Sequence variants of an antibody Fv modelled against the YeeJ Big-1 domain

The target was the Big-1 domain of the inverse autotransporter adhesin YeeJ from Escherichia coli O157:H7.

Target sequence: ITSLEIPEGQVMVAQDVAVKAHVNDQFGNPILNESVTFSAEPPEHMTISQNIVSTDTHGIAEVTMTPERNGSYMVKASLANGSSYEKDLVVIDQ

Starting Fv, with heavy (HC) and light (LC) chains each numbered sequentially: VH: EVQLVQSGAEVKKPGESLKISCKGSGYDFDYSFIGWVRQMPGKGLEWMGYIFPGDGRTRYSEKFKVQVTISADKSISTAYLQWSSLKASDTAMYYCARTDLLSRSSTKLDVWGQGTLVTVSS VL: DIVMTQTPLSLSVTPGQPASISCRSSQSVVDLDGDIPLHWYLQKPGQSPQLLIYEASNRASGVPDRFSGSGSGTDFTLKISRVEAEDVGVYYCMQKFQTLATFGQGTKVEIK

Structure prediction before any mutation:
């Protein structure tokens, strides 16, 4: 089971955003060394520090996303088994 | 004083096209999502999809993604729901509603339009 | 899609008596950071839906304190401590845990 954590507040163009995927089993226990694929739609204006990251001992995989254009993005984390989690991210210019 | 005002009721025949509108006022239209909700006669609420007016990006629930088009004209603070060819099963009340911009986790629909009744009969 | 199941689908309540409505999701809608994108709406006869409870337990502006929400995980409850005539209508739960939302079937509340 995957959850996405994005810092609260408004996000500005060129602001680095920490994106954390939490991976737990059906009992709530963290899963270590699970490969998580991070993506954003549209991809052409979002810089992602690493596309694939393995979870740590707390079941967390973290990347930095940096949006280069204002607008909306769908941020997604996926596991190899097809499990995924999506959130909307709104990026403002002003 | 935040408002969503929808276009008036429509009576149409199968096969006709239709575009209904939802005009926002009292807030920054470009930076809130507008969702569309269908309510068939005597039935519950169904989520159809949403648009971010600032960039025109849409997302549809699977049931509706080939049946309707959601769009917006941010210059006049208006979102649209559009059919190219209406069916009798499209007879329903259609609502627009906005989501709060200020929190990424906020997904509540805090302001609703008054609804647009669409009747499609042969 | 996350399926939201409401029970009961209909309630007939004597004025002044309590009412309780259940909403169950097919999978958890609670985020690890504590966010609960589970909301309740009331649609009074002939009106648009209106926000009643947001994030499982917070009353929207102007909503009387006889309305309360609770729950977590997959099980959520809306309670009306004393039903009044103005509370008549259809109550819907809604989740938007990810980008796509779904509504429960609705619970019609009537006065006996």
């Amino acid at each position: 089971i995957t959850s996405l954590e994005i810092p609260e507040g408004q996000v500005m163009v060129a602001q680095d955003v920490a994106v954390k995927a939490h991976v737990n089993d059906q009992f709530g226990n963290p899963i270590l060394n699970e490969s998580v694929t991070f993506s954003a739609e549209p991809p052409e204006h979002m810089t992602i520090s690493q596309n694939i990251v393995s979870t740590d001992t707390h079941g967390i995989a973290e990347v930095t996303m940096t949006p280069e254009r204002n607008g909306s993005y769908m941020v997604k984390a996926s596991l190899a088994n097809g499990s995924s989690y999506e959130k909307d991210l709104v990026v403002i210019d002003q | 004083e935040v408002q969503l005002v929808q276009s008036g009721a429509e009576v149409k025949k199968p096969g006709e096209s239709l575009k209904i509108s939802c005009k926002g006022s009292g807030y920054d239209f470009d930076y809130s999502f507008i969702g569309w909700v269908r309510q068939m006669p005597g039935k519950g609420l169904e989520w159809m999809g949403y648009i971010f007016p600032g960039d025109g990006r849409t997302r549809y629930s699977e049931k509706f993604k080939v049946q309707v088009t959601i769009s917006a004209d941010k210059s006049i603070s208006t979102a649209y729901l559009q059919w190219s060819s209406l069916k009798a099963s499209d007879t329903a009340m259609y609502y627009c509603a906005r989501t709060d911009l200020l929190s990424r986790s906020s997904t509540k629909l805090d302001v609703w339009g008054q609804g647009t009744l669409v009747t499609v009969s042969s | 899609d996350i399926v939201m199941t409401q029970t009961p689908l209909s309630l007939s309540v004597t004025p002044g008596q309590p009412a309780s409505i259940s909403c169950r999701s097919s999978q958890s809608v609670v985020d690890l950071d504590g966010d609960i994108p589970l909301h309740w709406y009331l649609q009074k006869p002939g009106q648009s839906p209106q926000l009643l409870i947001y994030e499982a337990s917070n009353r929207a502006s102007g909503v009387p304190d006889r309305f309360s929400g609770s729950g977590s995980g997959t099980d959520f409850t809306l309670k009306i401590s004393r039903v009044e005539a103005e509370d008549v209508g259809v109550y819907y739960c809604m989740q938007k845990f990810q980008t796509l939302a779904t509504f429960g079937q609705g619970t019609k509340v009537e006065i006996k």

All structures and binding outcomes were computational predictions, and none was measured in an assay.

Following HC p.Arg104Glu/LC p.Thr99Gly, the binder was predicted to bind far more weakly than the starting design. In CDR-H3, Arg104 had touched target Ile6 and hydrogen-bonded to the backbone of Pro7 and Gly9. In CDR-L3, Thr99 had rested against target Met74, Glu86 and Lys87, hydrogen-bonding to Glu86. The variant could not be placed reliably on the target. Charge reversal near target Glu8 and removal of the threonine side chain were both plausible causes.

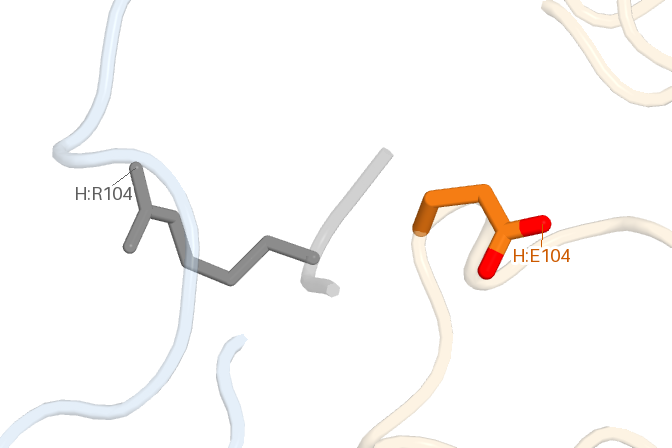
HC p.Arg104Glu, with the old binder laid onto the new pose (old side chain gray, new orange); target residues, blue in close-ups, were too distant to draw. Dashes in these pictures mark polar contacts in a single prediction; only those that persist from model to model count as bonds in the text.

Trial 2 tested HC p.Leu101Val/p.Arg104Ile, and the predicted verdict was neutral, leaving the starting design as the current lead. Neither residue at HC position 101 made steady contact. HC Ile104 gave up the arginine's hydrogen bonds but lay against target Ile6 and Leu89, suggesting that nonpolar packing could stand in for them.

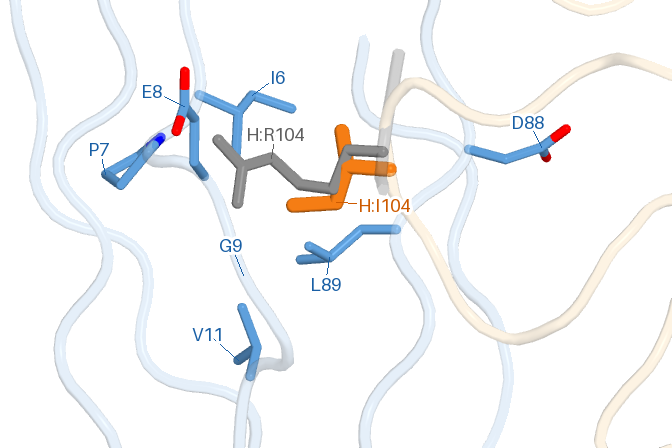
HC p.Arg104Ile with target Ile6 to Gly9, Val11, Asp88 and Leu89.

For HC p.Leu101Val/LC p.Phe97Leu, the computed consequence for complex formation was a gain, and both edits were carried forward. HC Val101 now reached target Val90. LC Leu97, in CDR-L3, still packed against target Tyr85 but lost the backbone hydrogen bond to it. Target Asp88 also changed its salt-bridge partner from LC Lys96 to HC Arg57. The smaller side chains may have let the loops settle better, although neither edit was tested alone.

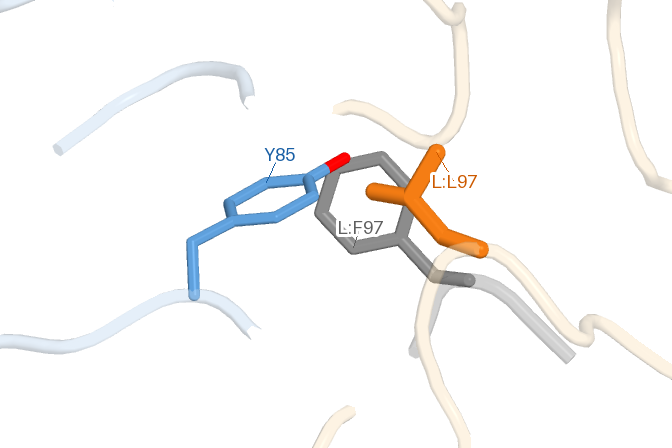
LC p.Phe97Leu beside target Tyr85.

Following LC p.Thr99Trp, predicted binding was weaker than for the current lead. Tryptophan preserved the contacts with target Met74 and Glu86, including the hydrogen bond, but no longer touched Lys87. The salt bridge from HC Arg57 to target Asp88 also disappeared. The bulky indole may have shifted the interface at a cost that new HC contacts elsewhere did not repay.

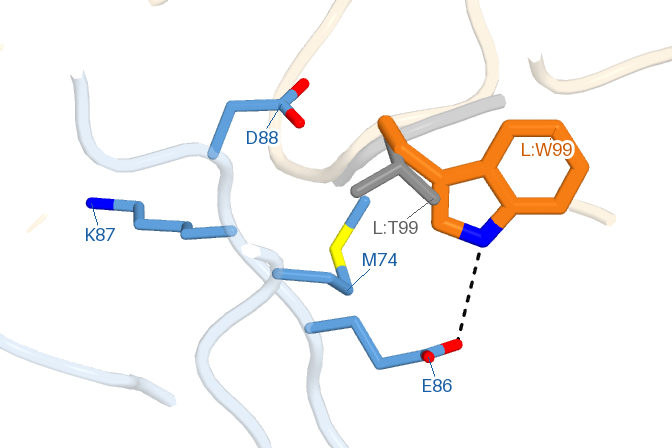
LC p.Thr99Trp with target Met74, Glu86, Lys87 and Asp88.

Trial 5 tested LC p.Gln98Leu/p.Thr99Tyr, and the predicted verdict was a large loss. LC Gln98 had lain against target Tyr85 and hydrogen-bonded to the Glu86 backbone, with LC Thr99 holding the same strand. No dependable model of the new complex emerged. Leucine lacks a polar side chain and tyrosine is much larger than threonine, so either could have disturbed this fit.

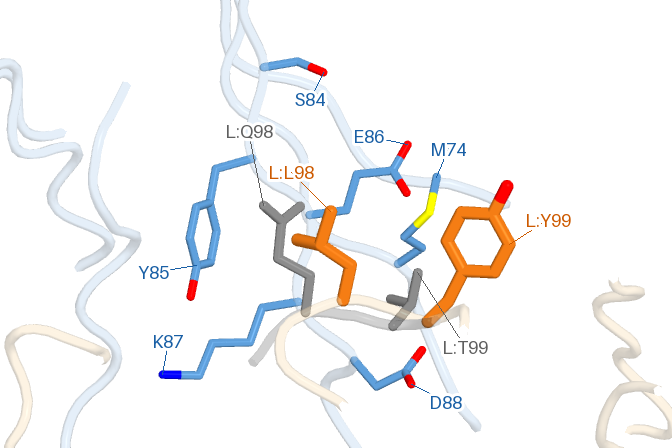
LC p.Gln98Leu/p.Thr99Tyr with target Met74 and Ser84 to Asp88.

HC p.Asp55Thr/LC p.Asp33Asn made essentially no difference to modelled complex formation, and neither edit was kept. In CDR-H2, Thr55 still touched target Gly71 but lost the aspartate's hydrogen bonds to Ser72. In CDR-L1, Asn33 removed a negative charge near target Glu8 and hydrogen-bonded to the Ile6 backbone. A cost in one loop may have cancelled a benefit in the other.

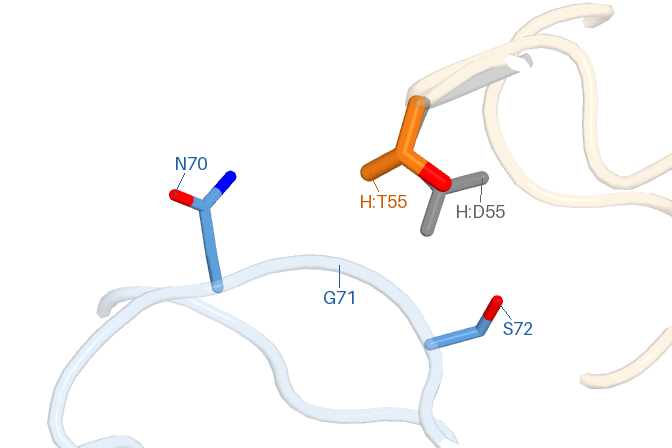
HC p.Asp55Thr with target Asn70, Gly71 and Ser72.

Following LC p.Leu32Val/p.Asp33Asn, the binder was predicted to bind slightly more strongly, and it became the current lead. LC Val32 retained the leucine's contacts with target Ser3 and His22 and added Glu5. LC Asn33 only grazed target Glu5, Ile6 and Glu8, but no longer presented a like charge to that acidic patch. Reduced repulsion, altered packing or both could have accounted for the small gain.

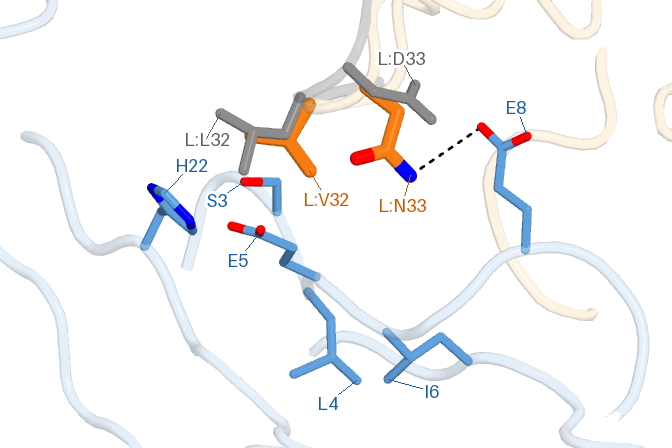
LC p.Leu32Val/p.Asp33Asn with target Ser3 to Ile6, Glu8 and His22.

Trial 8 tested LC p.Asp35Asn, and the predicted verdict was neutral. This CDR-L1 aspartate had also sat close to target Glu8, and the amide replaced that like-charge pairing with a hydrogen bond. The apparently better chemistry brought no clear advantage, which the contacts did not explain, and LC Asp35 was retained.

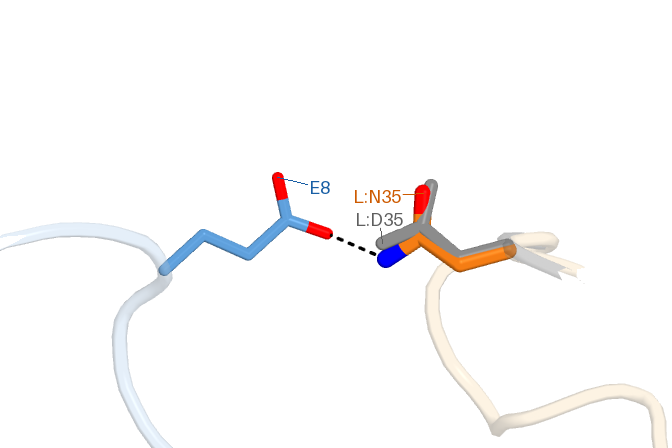
LC p.Asp35Asn beside target Glu8.

For HC p.Arg59Asn/LC p.Asp31Glu, computed complex formation was about the same, and the current lead stood. In CDR-H2, Arg59 had touched target Met74 and formed a salt bridge with Glu86, whereas the shorter asparagine scarcely reached either. In CDR-L1, Glu31 preserved the salt bridge to target Lys87. New links from LC Lys96 to target Asp88 and between the backbones of LC Thr99 and target Glu86 may have compensated.

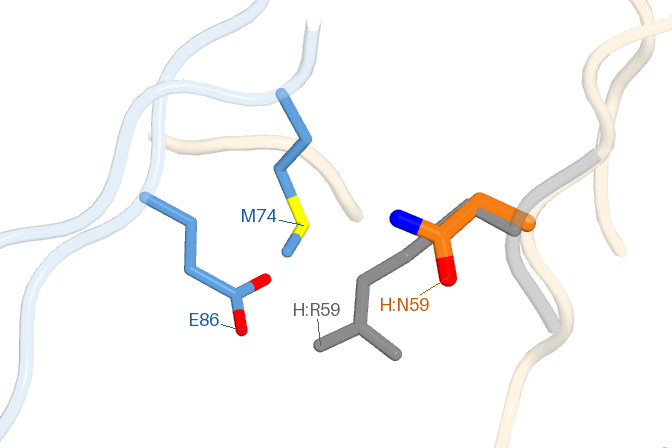
HC p.Arg59Asn with target Met74 and Glu86.

Following HC p.Phe33Tyr/LC p.Val32Phe, the binder was expected to bind more weakly. In CDR-H1, Tyr33 covered target Asp88 and Val90 as phenylalanine had. LC Phe32 kept target Glu5 and His22 but lost Ser3, while HC Arg57 shifted from target Ser72 and Tyr73 toward Pro42 and Glu44. The added hydroxyl may have unsettled the neighboring HC contacts, but its effect could not be separated from that of the LC edit.

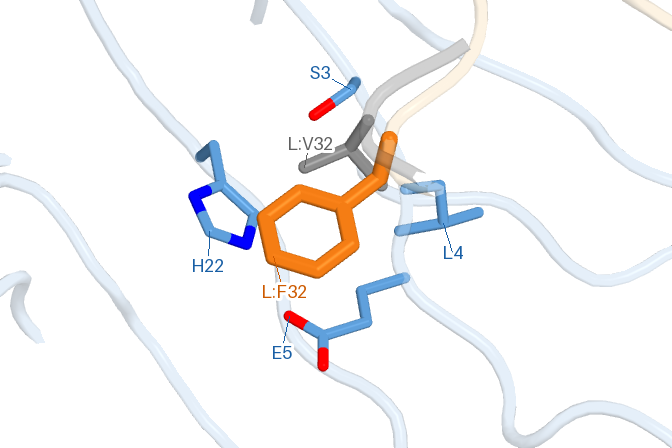
LC p.Val32Phe with target Ser3, Leu4, Glu5 and His22.

Trial 11 tested HC p.Phe52Tyr/p.Leu102Asn; the predicted verdict was neutral, and the pair was set aside. In CDR-H2, Tyr52 reproduced the phenylalanine's packing against target Gly71, Ser72 and Val90, suggesting that either ring suited this surface. In CDR-H3, Asn102 turned a glancing contact with target Gln10 into a hydrogen bond, perhaps offset by HC Arg57 losing contacts with target Ser72 and Tyr73.

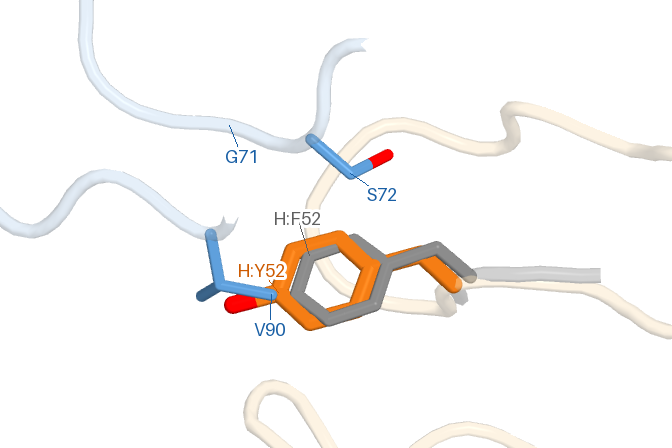
HC p.Phe52Tyr with target Gly71, Ser72 and Val90.

For HC p.Val101Leu/LC p.Asp31Phe, the modelled consequence for complex formation was a large loss. HC Val101 had touched target Val90, and LC Asp31 had paired with target Lys87; the variant's position on the target was too uncertain to assign contacts. Because the starting design had accommodated HC Leu101, the likelier cause was replacement of the acidic LC residue by a large nonpolar ring, although this was not tested alone.

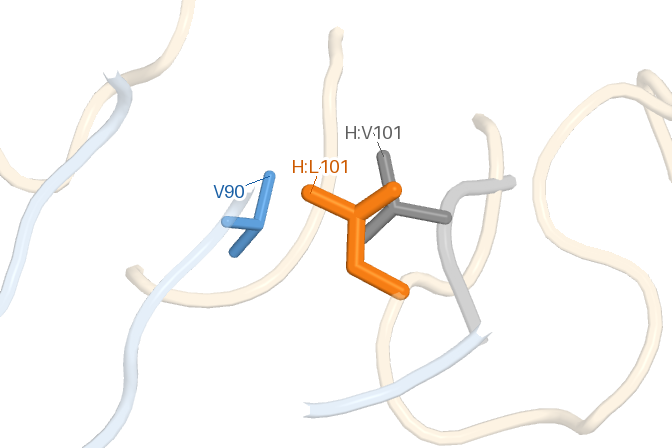
HC p.Val101Leu beside target Val90.

Following HC p.Asp55Asn/p.Arg57Asn, the binder was predicted to bind about as strongly as before, and the current lead was unchanged. HC Asn55 kept its contact with target Gly71 and its hydrogen bond to the Ser72 backbone. HC Asn57 lost the arginine's packing and its salt bridge to target Asp88, but hydrogen-bonded to Ser72 and the Glu41 backbone. Neutral amides in CDR-H2 thus seemed able to replace the oppositely charged pair.

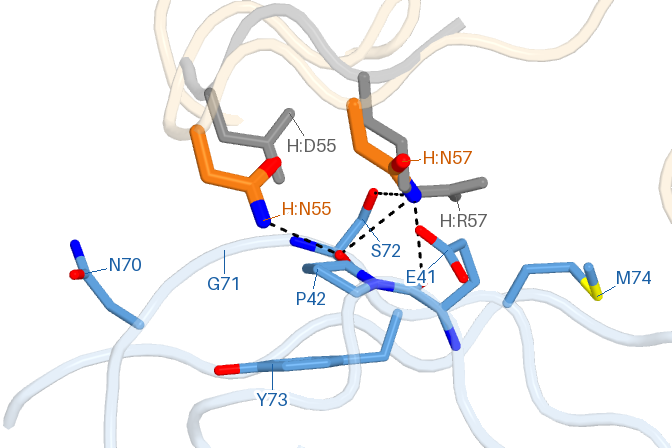
HC p.Asp55Asn/p.Arg57Asn with target Glu41, Pro42 and Asn70 to Met74.

Trial 14 tested HC p.Phe33His/p.Arg57Asn, and the predicted verdict was a loss. HC His33 gained a hydrogen bond to target Ser72 and stayed against Asp88, but left Val90. HC Asn57 contacted target Pro42 and the Ser72 backbone, and the salt bridges from HC positions 57 and 59 were gone. As HC Asn57 had been tolerated in trial 13, albeit beside Asn55, poorer hydrophobic cover of target Val90 plausibly contributed.

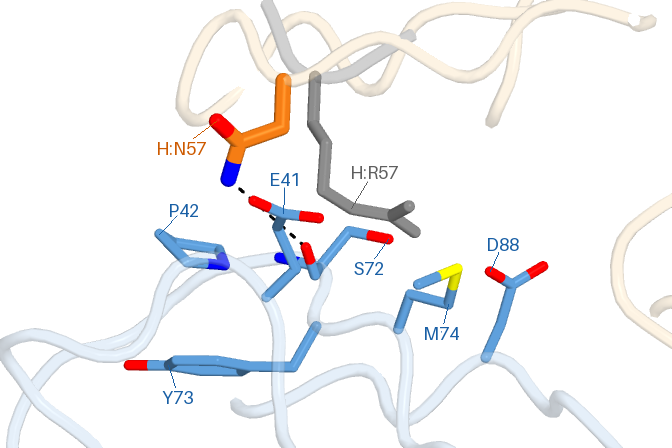
HC p.Arg57Asn with target Glu41, Pro42, Ser72 to Met74 and Asp88.

For HC p.Arg57Leu/LC p.Asp35Asn, the computed consequence was a large loss in complex formation. HC Leu57 touched only target Pro42, forfeiting the arginine's contacts with Ser72, Tyr73, Met74 and Asp88, and HC Arg59 lost its salt bridge to target Glu86. LC Asn35 again hydrogen-bonded to target Glu8. That edit alone had been neutral on the same lead, which implicated the leucine, either by itself or in this combination.

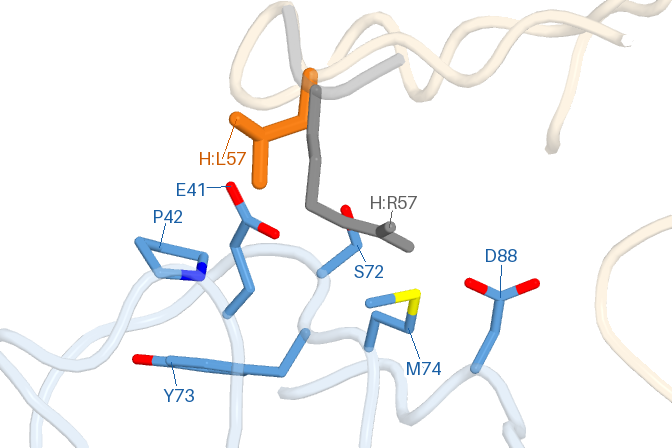
HC p.Arg57Leu with target Glu41, Pro42, Ser72 to Met74 and Asp88.

Following LC p.Val32Tyr, predicted binding was slightly stronger, and the edit joined the current lead. Valine had touched target Ser3, Glu5 and His22, whereas tyrosine packed only against Glu5. A broad ring with a polar tip may have suited this polar surface, but the contacts alone did not explain the improvement.

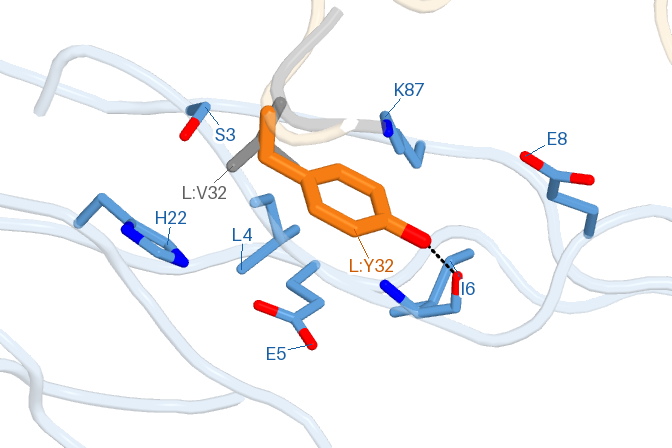
LC p.Val32Tyr with target Ser3 to Ile6, Glu8, His22 and Lys87.

Trial 17 tested LC p.Asn33Asp; the predicted verdict was neutral, and asparagine was retained. It had only brushed target Glu8, and the restored aspartate made no persistent contact. With LC Tyr32 alongside, this position was apparently too peripheral for its charge to matter much.

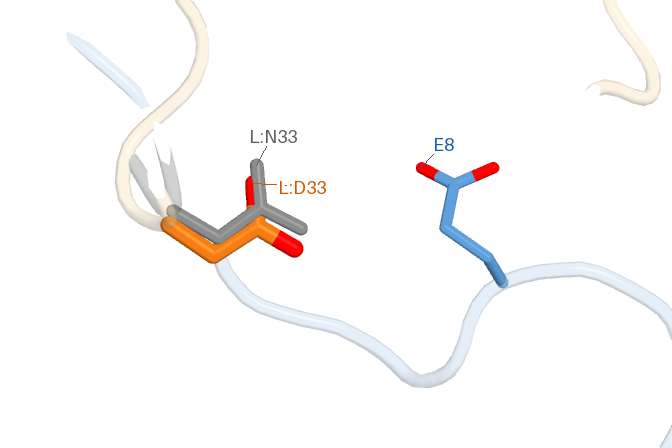
LC p.Asn33Asp with target Glu8.

HC p.Asp55Asn/p.Arg57Leu made little difference to modelled complex formation and was not adopted. HC Asn55 packed against target Gly71 and Ser72 and kept the hydrogen bond to the Ser72 backbone. HC Leu57 lost the arginine's polar interactions but lay along target Glu41, Ser72, Tyr73 and Met74, while HC Arg59 gained a salt bridge to target Glu41. The contrast with trial 15 suggested that removing HC Arg57 was tolerable when the nearby negative charge went too, although the LC also differed.

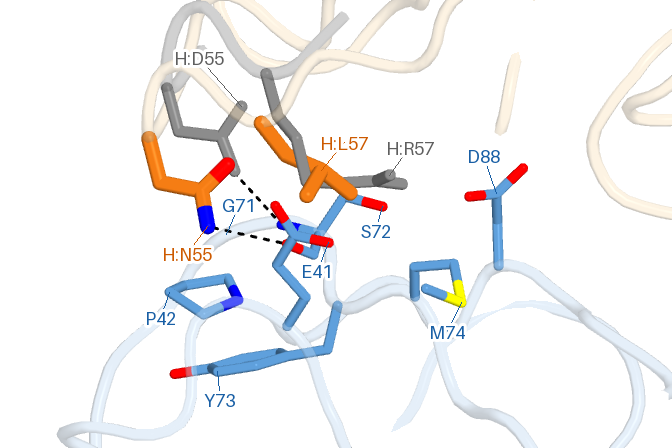
HC p.Asp55Asn/p.Arg57Leu with target Glu41, Pro42, Gly71 to Met74 and Asp88.

Following LC p.Gln98Trp, the binder was predicted to bind far more weakly. Tryptophan spread across target Thr2, Ser3, Leu4, Tyr85 and Lys87 but lost the glutamine's hydrogen bond to the Glu86 backbone. LC Leu97 also came away from target Tyr85, and HC Tyr31 lost a hydrogen bond to target Asn70. Broader packing apparently could not replace the close fit of CDR-L3 along this strand.

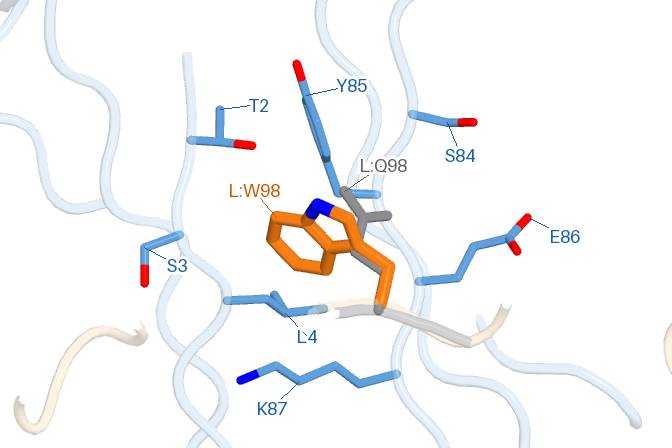
LC p.Gln98Trp with target Thr2 to Leu4 and Ser84 to Lys87.

The best design overall was that of trial 16, carrying HC p.Leu101Val and LC p.Leu32Tyr/p.Asp33Asn/p.Phe97Leu. Its predicted binding ranked far above that of the starting design, and its interface was modelled with moderate confidence.

Final sequence: VH: EVQLVQSGAEVKKPGESLKISCKGSGYDFDYSFIGWVRQMPGKGLEWMGYIFPGDGRTRYSEKFKVQVTISADKSISTAYLQWSSLKASDTAMYYCARTDVLSRSSTKLDVWGQGTLVTVSS VL: DIVMTQTPLSLSVTPGQPASISCRSSQSVVDYNGDIPLHWYLQKPGQSPQLLIYEASNRASGVPDRFSGSGSGTDFTLKISRVEAEDVGVYYCMQKLQTLATFGQGTKVEIK

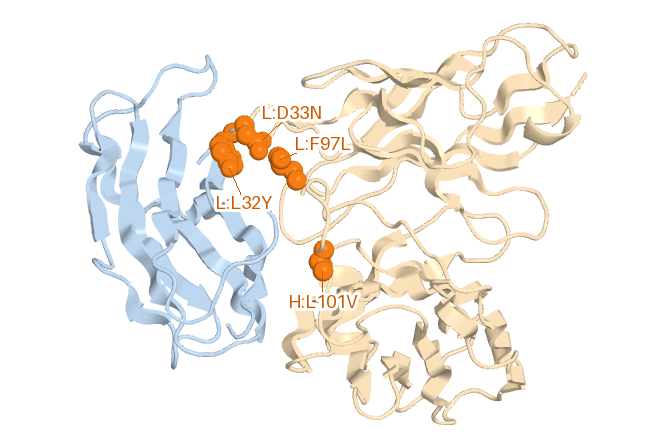
The final complex, with the target pale blue, the binder pale orange and side chains differing from the start as orange spheres.

Taken together, the predictions favored a binder that held the target strand from Tyr85 to Val90 and the neighboring Gly71 to Met74 segment. In CDR-L3, this meant Leu97 against target Tyr85, Gln98 hydrogen-bonded to the target Glu86 backbone, and a small polar Thr99. An acidic residue at LC position 31 paired with target Lys87, and tyrosine was slightly preferred at LC position 32.

On the HC side, the favored arrangement placed aromatic Phe33 and Phe52 over target Val90, with HC Tyr50 hydrogen-bonded to target Asp88 and HC Tyr31 against target Ile92; these tyrosines were never varied. HC Asp55 and Arg57 engaged target Ser72, and the arginine also paired with target Asp88. Valine was carried at HC position 101, although its contact with target Val90 did not persist. HC positions 52, 59, 102 and 104 and LC positions 33 and 35 each accepted at least one alternative.

The predictions disfavored large aromatic residues at LC positions 98 and 99. On the weaker evidence of paired edits, they also argued against polar rings at HC position 33, glutamate at HC position 104, glycine at LC position 99, phenylalanine at LC position 31, and removal of HC Arg57 while HC Asp55 remained.